The target is an HMG box domain-containing protein from Echinostoma caproni, possibly just one domain of it. The site spans helices bearing aromatic and aliphatic side chains, along with loops rich in lysine and arginine.

Target sequence: MPRQDTTEPKPKRVQLEMKNYQSKGDDGRSKKRKRDPDAPKKALSAFFLFCQDERPKVRSEHPDWKVSEIAKELGKRWEHCKNKSKYESQAQVEKQRYEKAMAKYKAGKKAKTSD

The starting design is a 94-residue minibinder: MSFEELFREIERLLDERGNGFLKKIIREAFKEYDEPTDVLAMFKIYVKNGRFDDEDAEDAIEVLRLLKPFFPDDDEEARRAVERIMRFLRRRLR

Predicted complex (target, then binder):
Amino acid sequence: MPRQDTTEPKPKRVQLEMKNYQSKGDDGRSKKRKRDPDAPKKALSAFFLFCQDERPKVRSEHPDWKVSEIAKELGKRWEHCKNKSKYESQAQVEKQRYEKAMAKYKAGKKAKTSD
Amino acid sequence: MSFEELFREIERLLDERGNGFLKKIIREAFKEYDEPTDVLAMFKIYVKNGRFDDEDAEDAIEVLRLLKPFFPDDDEEARRAVERIMRFLRRRLR
Repeated sequence: MPRQDTTEPKPKRVQLEMKNYQSKGDDGRSKKRKRDPDAPKKALSAFFLFCQDERPKVRSEHPDWKVSEIAKELGKRWEHCKNKSKYESQAQVEKQRYEKAMAKYKAGKKAKTSD
Repeated sequence: MSFEELFREIERLLDERGNGFLKKIIREAFKEYDEPTDVLAMFKIYVKNGRFDDEDAEDAIEVLRLLKPFFPDDDEEARRAVERIMRFLRRRLR
């Protein structure tokens, strides 16, 4: 009797049938906390900047690793990183840009919202 | 729903809350992965090693609430991982 193979595809993923991203005219219920889209973005941490450089290296060195293994390695490399000052300097520059932009934003916001 | 649709819903949430900092972190966590578990692993190390203030922690908890139902019902490990990160964030809020 020939073998009937039962190829099982990957495990079943979440099958939430969310609305298919048709968010045109999202009106209605929104007492959303309005944040000014012109507000400056908060600065990124030195660790985040390090991961942007280092994550591709870890993946290239370990192409078979799961993301959890990559994440653990990134944390470990950061603890032993001899080049932290590079990333801390970059983070400080970004922080200063943020503080300067925030000061301008606050000044401009007062001028605009004279209600 | 797909991970791309989930990603866009998370971005919408963060836009409405005005948190561009967390939005960038989420964008980087989703950028190269198509599984929510991968996002959790990267999100965890960013939370653990990042400088989250109280507003970031509150917004991160809301992101995790959106992410949690995306896992299969029988993936209790992923759901517990979400809850552990949420607990970590709440502890910081005290």

Every structure and effect here is computed, and no binding has been measured. Each candidate is made from the template, meaning the best design so far.

E35I in a binder loop, compared with the starting template, produces looser predicted binding. The edit trades a charge for a hydrophobic branch, but neither design docks reliably, so contacts cannot explain the result.

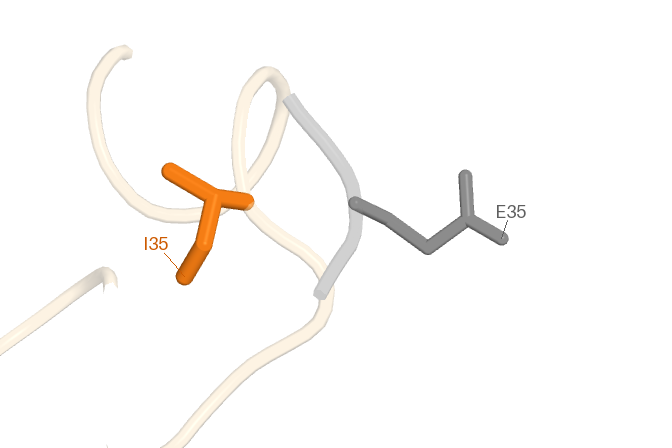
E35I, with the old side chain gray and the new one orange; target residues, otherwise blue, are too distant to appear. In every panel, a dashed line is a polar contact in that particular model; some don't hold up in repeat predictions, and the text doesn't count them.

With I45P in helix 3, the binder's modelled hold on the target loosens. Its placement remains uncertain, although proline lacks a backbone amide hydrogen and may disrupt the helix.

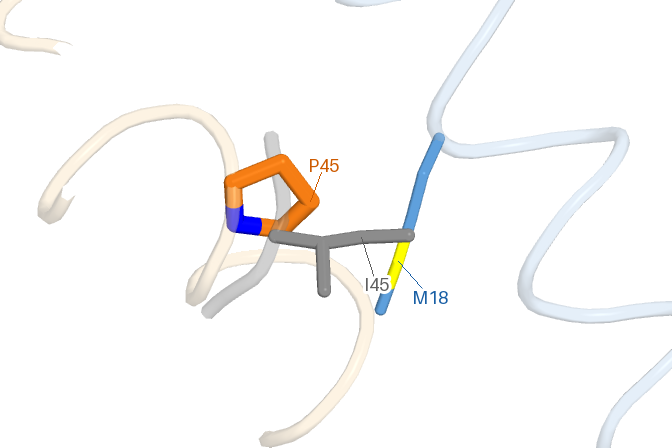
I45P with target Met18.

After E28M in helix 2, the binder is predicted to bind more loosely. A flexible hydrophobic side chain replaces an acid, with no dependable interface to interpret.

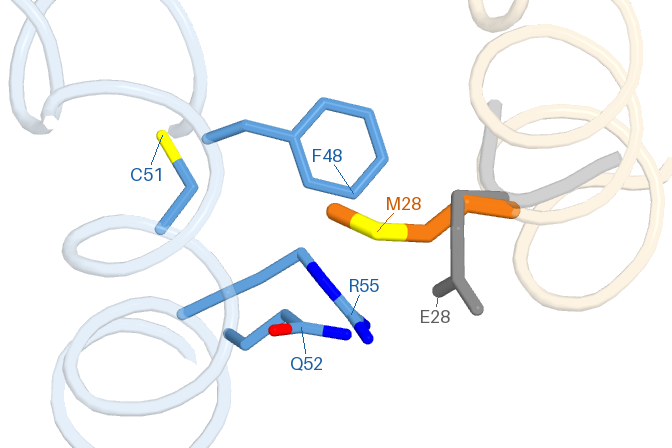
E28M with target Phe48, Cys51, Gln52 and Arg55.

Introducing R17Y, E28Q and E55R into helices 1, 2 and 4 lowers the binder's predicted affinity. Losing two acids may suit this basic target poorly, but the binding geometry is unresolved.

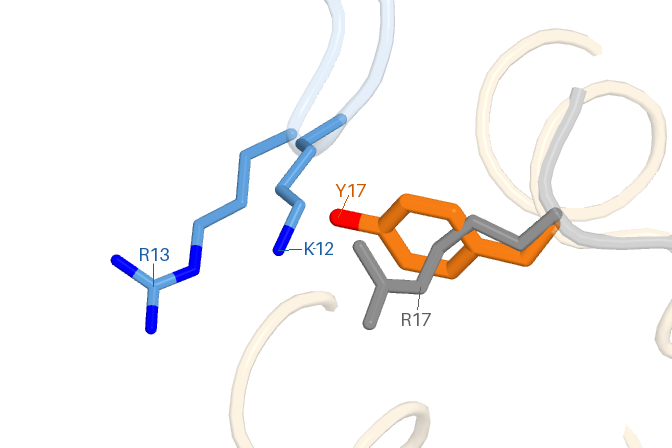
R17Y with target Lys12 and Arg13.

The computed effect of the loop edits E32R, D53F and F71Q is unfavorable. Again two acids are removed, and again there are no trustworthy contacts to confirm a charge effect.

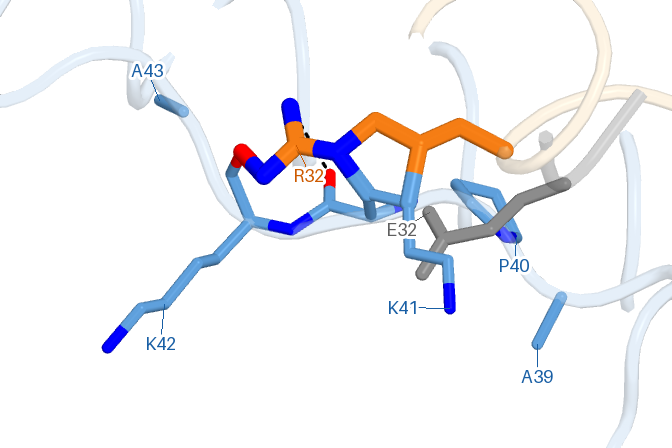
E32R with target residues Ala39 through Ala43.

The takeaway for R12Y in helix 1 and A41F in helix 3 is that predicted binding deteriorates. Two more aromatic rings do not settle the binder into place, and the starting design remains the template.

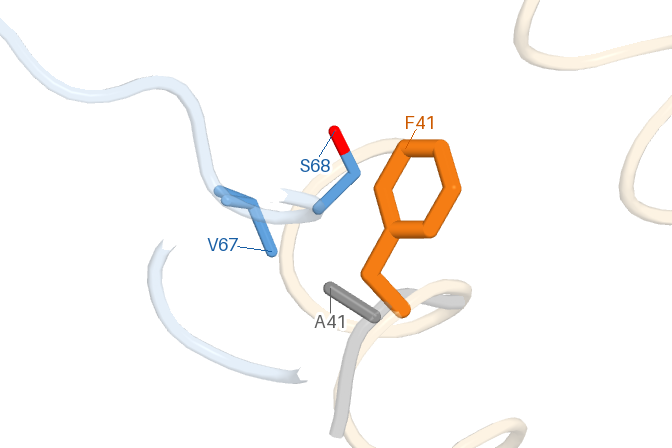
A41F with target Val67 and Ser68.

E16Q and R17L in helix 1, compared with the template, produce far tighter predicted binding. A well-defined complex appears, with binder Gln16 resting against target Ser30 and binder Leu17 making a backbone-to-backbone hydrogen bond with target Arg35. That bond does not require leucine, so the neutral pair may help indirectly, by letting the helix sit beside this charged loop. Neither edit can be credited alone, and both carry forward.

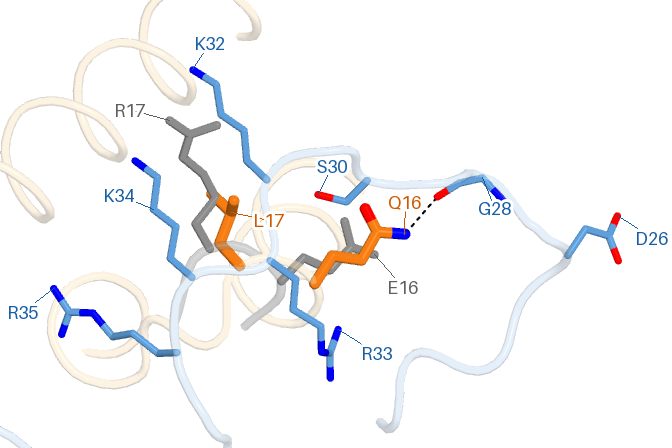
E16Q and R17L with target Asp26, Ser30, Arg33 and Arg35.

With E9R in helix 1, F21Y in helix 2 and D74E in a loop, the binder's modelled hold tightens. Binder Phe21 touches target Lys42 and Leu44, while Tyr21 also reaches Ala43 and Ser45, plausibly because its hydroxyl suits the loop's polar groups. Positions 9 and 74 make no persistent contact before or after, so tyrosine is the likeliest contributor, though it is not tested alone. Elsewhere, binder Tyr33 meets target Leu16, and binder Leu17 and Glu55 lose their bonds to target Arg35. All three edits enter the template.

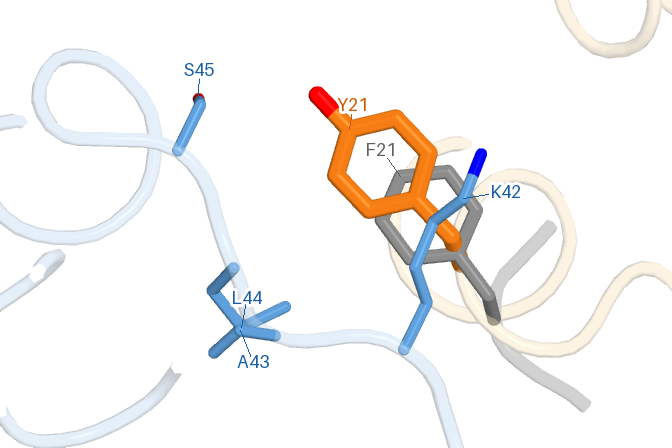
F21Y with target Lys42, Ala43, Leu44 and Ser45.

After E28Y in helix 2, the binder is expected to bind far more loosely. Binder Glu28 lies against target Phe48 and holds target Arg55 through both a salt bridge and a hydrogen bond from its backbone. Tyrosine cannot supply the charge pairing, which may explain why this candidate has no reliable placement.

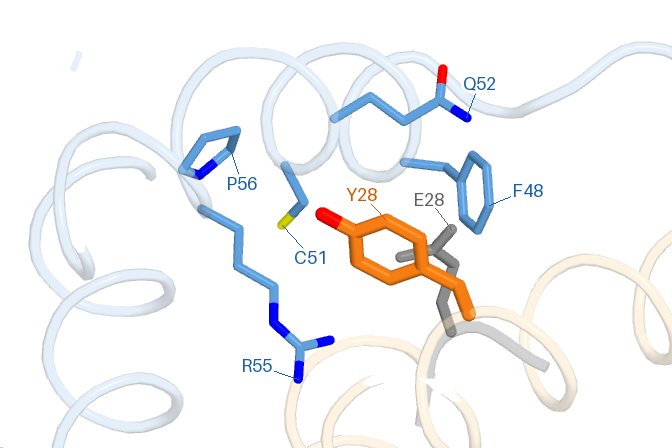
E28Y with target Phe48, Cys51, Gln52 and Arg55.

Introducing R12Y in helix 1 and Y21K in helix 2 sharply lowers predicted affinity. Position 12 goes from grazing target Ser23 to touching Met18, while Lys21 keeps only target Lys42, a like charge, from the tyrosine's contacts. The binder shifts: its Glu55 gains a salt bridge to Lys42, but its Glu4 leaves target Leu16 and its Arg27 leaves Met18 and Lys19. Losing the ring is a plausible cause, and the template stands.

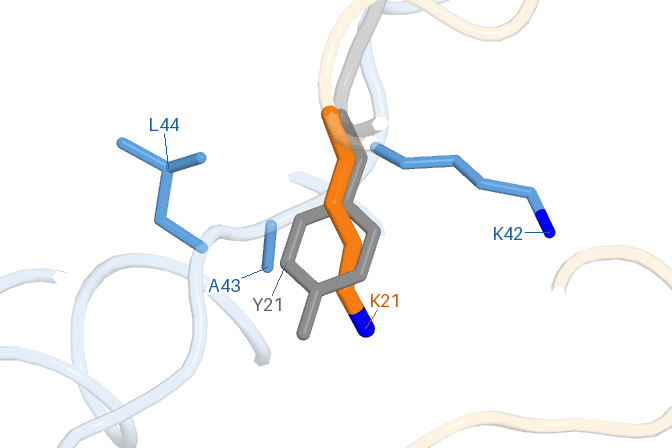
Y21K with target Lys42, Ala43 and Leu44.

The computed effect of N49Y in helix 3 is favorable. Binder Asn49 already touches target Phe47 and Trp78. Tyr49 keeps both, extends to Gly75 and Glu79, and hydrogen-bonds to Glu79. A ring with a polar tip appears well matched to an aromatic patch with an acidic rim. Binder Arg27 also gains a hydrogen bond to the target Met18 backbone, and binder Glu55 pairs with target Lys42, although binder Met42 leaves target Val67. This candidate becomes the template.

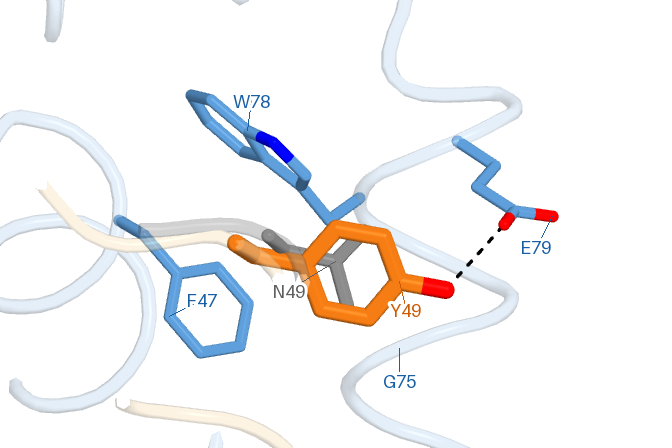
N49Y with target Phe47, Gly75, Trp78 and Glu79.

The takeaway for E4L, R8S and D15S, all in helix 1, is that predicted binding deteriorates greatly. The original residues lie against target Leu16, Tyr21 and Ser23 respectively, and the candidate no longer docks convincingly. Shorter, uncharged side chains may support this target loop less well, but the individual effects cannot be separated.

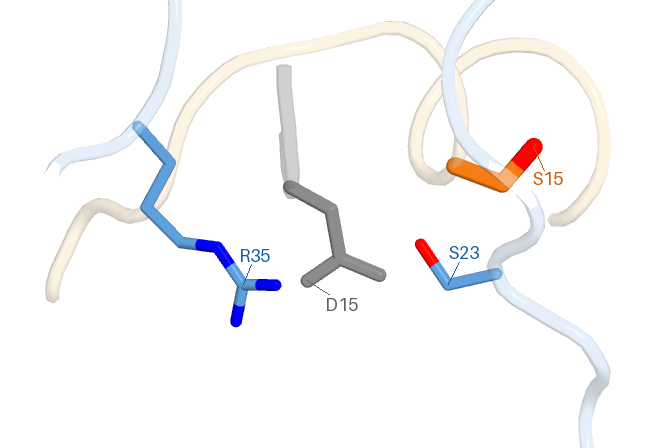
D15S with target Ser23 and Arg35.

N19L in a loop and I45M in helix 3, compared with the template, produce far looser predicted binding. Binder Asn19 only brushes target Lys42, whereas Ile45 nestles among target Phe47, Ala71 and Leu74. The edited binder's position is uncertain. Flexible methionine may fit that hydrophobic surface less well than branched isoleucine, or replacing asparagine may disturb the binder loop.

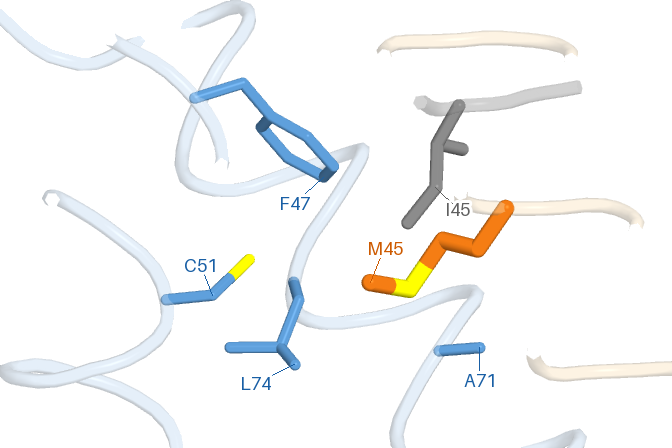
I45M with target Phe47, Cys51, Ala71 and Leu74.

With E55V in helix 4, the binder's modelled hold loosens greatly. Binder Glu55 forms salt bridges with target Arg33 and Lys42, while valine finds no lasting partner. The binder moves, its Tyr21 and Met42 picking up target Ala43 and Val67 as helix 1 loses contacts with target Leu16 and Met18. This single edit suggests that the acid helps position the whole binder.

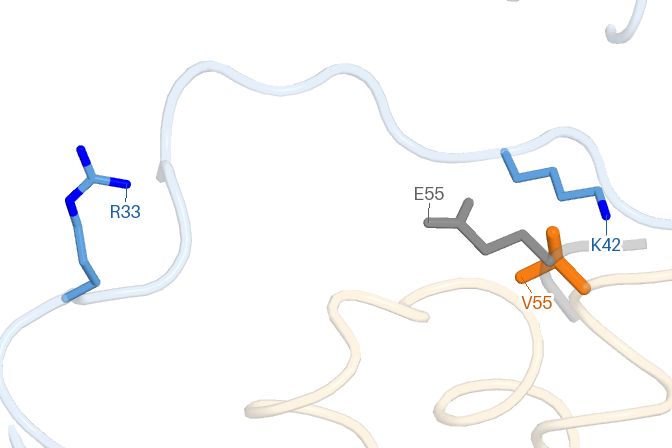
E55V with target Arg33 and Lys42.

After Y33L in a loop and E62W in helix 4, the binder is predicted to bind more loosely. Binder Tyr33 lies against target Val14 and Leu16 and shares a backbone hydrogen bond with Val14, whereas Leu33 merely skims Arg13 and Val67. Position 62 has no stable contact in either form. As the binder shifts, its Met42 gains Val67 and helix 1 again loses contacts with Leu16 and Met18. The tyrosine ring probably helps hold that target loop in register.

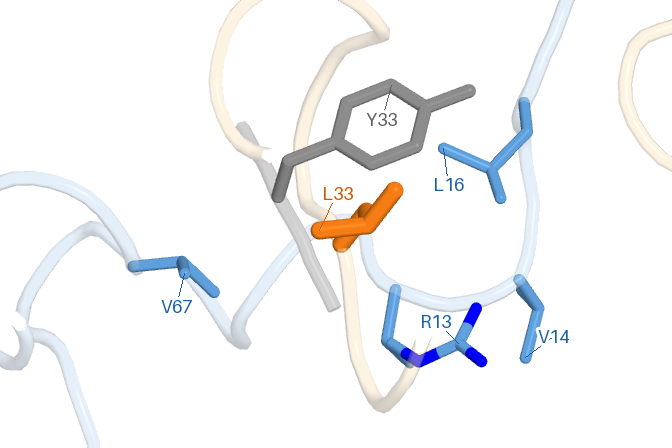
Y33L with target Arg13, Val14, Leu16 and Val67.

Introducing E11Y, Y46L and D56Y into helices 1, 3 and 4 sharply lowers predicted affinity. Position 11 moves from target Tyr21 to Leu16 and Met18, which binder Glu4 and Phe7 give up. Binder Tyr46 covers target Phe47, Phe48 and Cys51, but Leu46 reaches only Phe48. Position 56 trades its salt bridge with target Lys42 for packing against Lys42, Leu44 and Phe48. The repositioned binder makes other new contacts with Phe48 and Val67, which apparently do not compensate. None of these edits is kept.

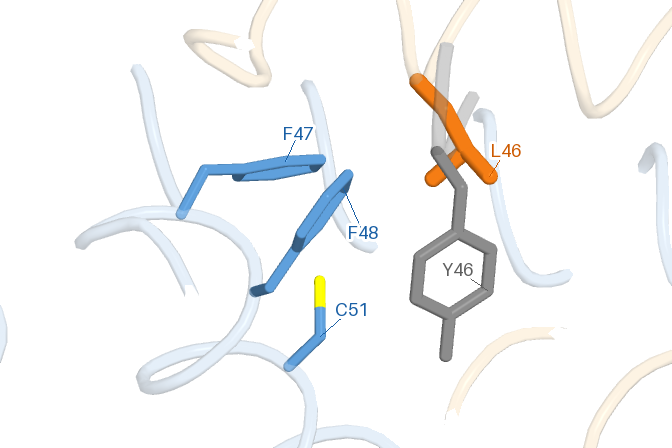
Y46L with target Phe47, Phe48 and Cys51.

The best design carries E9R, E16Q, R17L, F21Y, N49Y and D74E. It has a confidently modelled interface and is predicted to bind far better than the starting design.

Final sequence: MSFEELFRRIERLLDQLGNGYLKKIIREAFKEYDEPTDVLAMFKIYVKYGRFDDEDAEDAIEVLRLLKPFFPDEDEEARRAVERIMRFLRRRLR

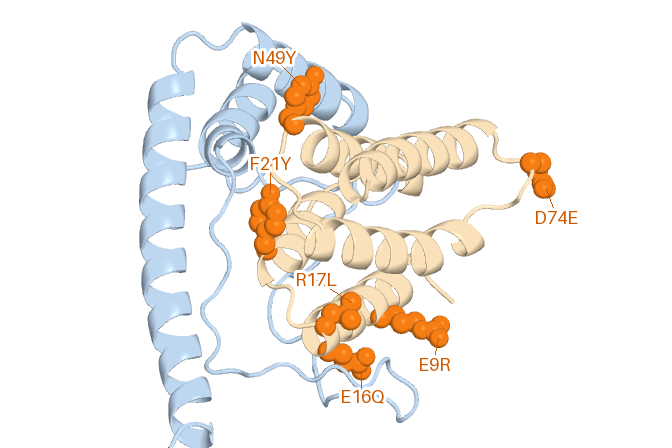
The final complex, with the target pale blue, the binder pale orange and side chains that differ from the start as orange spheres.

The predictions favor a binder that covers the target's hydrophobic helical face and meets the surrounding basic residues with acids. Binder Ile45, Tyr46 and Tyr49 cover the surface around target Phe47, with the clearest evidence for tyrosine at 49. Binder Glu28 pairs with target Arg55, and Glu55 with Arg33 and Lys42, and single edits support both acids.

Grouped edits give less certain support for neutral Gln16 and Leu17, for tyrosines at binder positions 21 and 33 against the target's loops, and for preserving the helix 1 face that follows target Leu16 through Ser23. The predictions argue against removing paired acids, replacing interface tyrosines with leucine or lysine, and putting proline in helix 3. Aromatic edits fare best where they extend an existing contact without sacrificing a salt bridge at that position.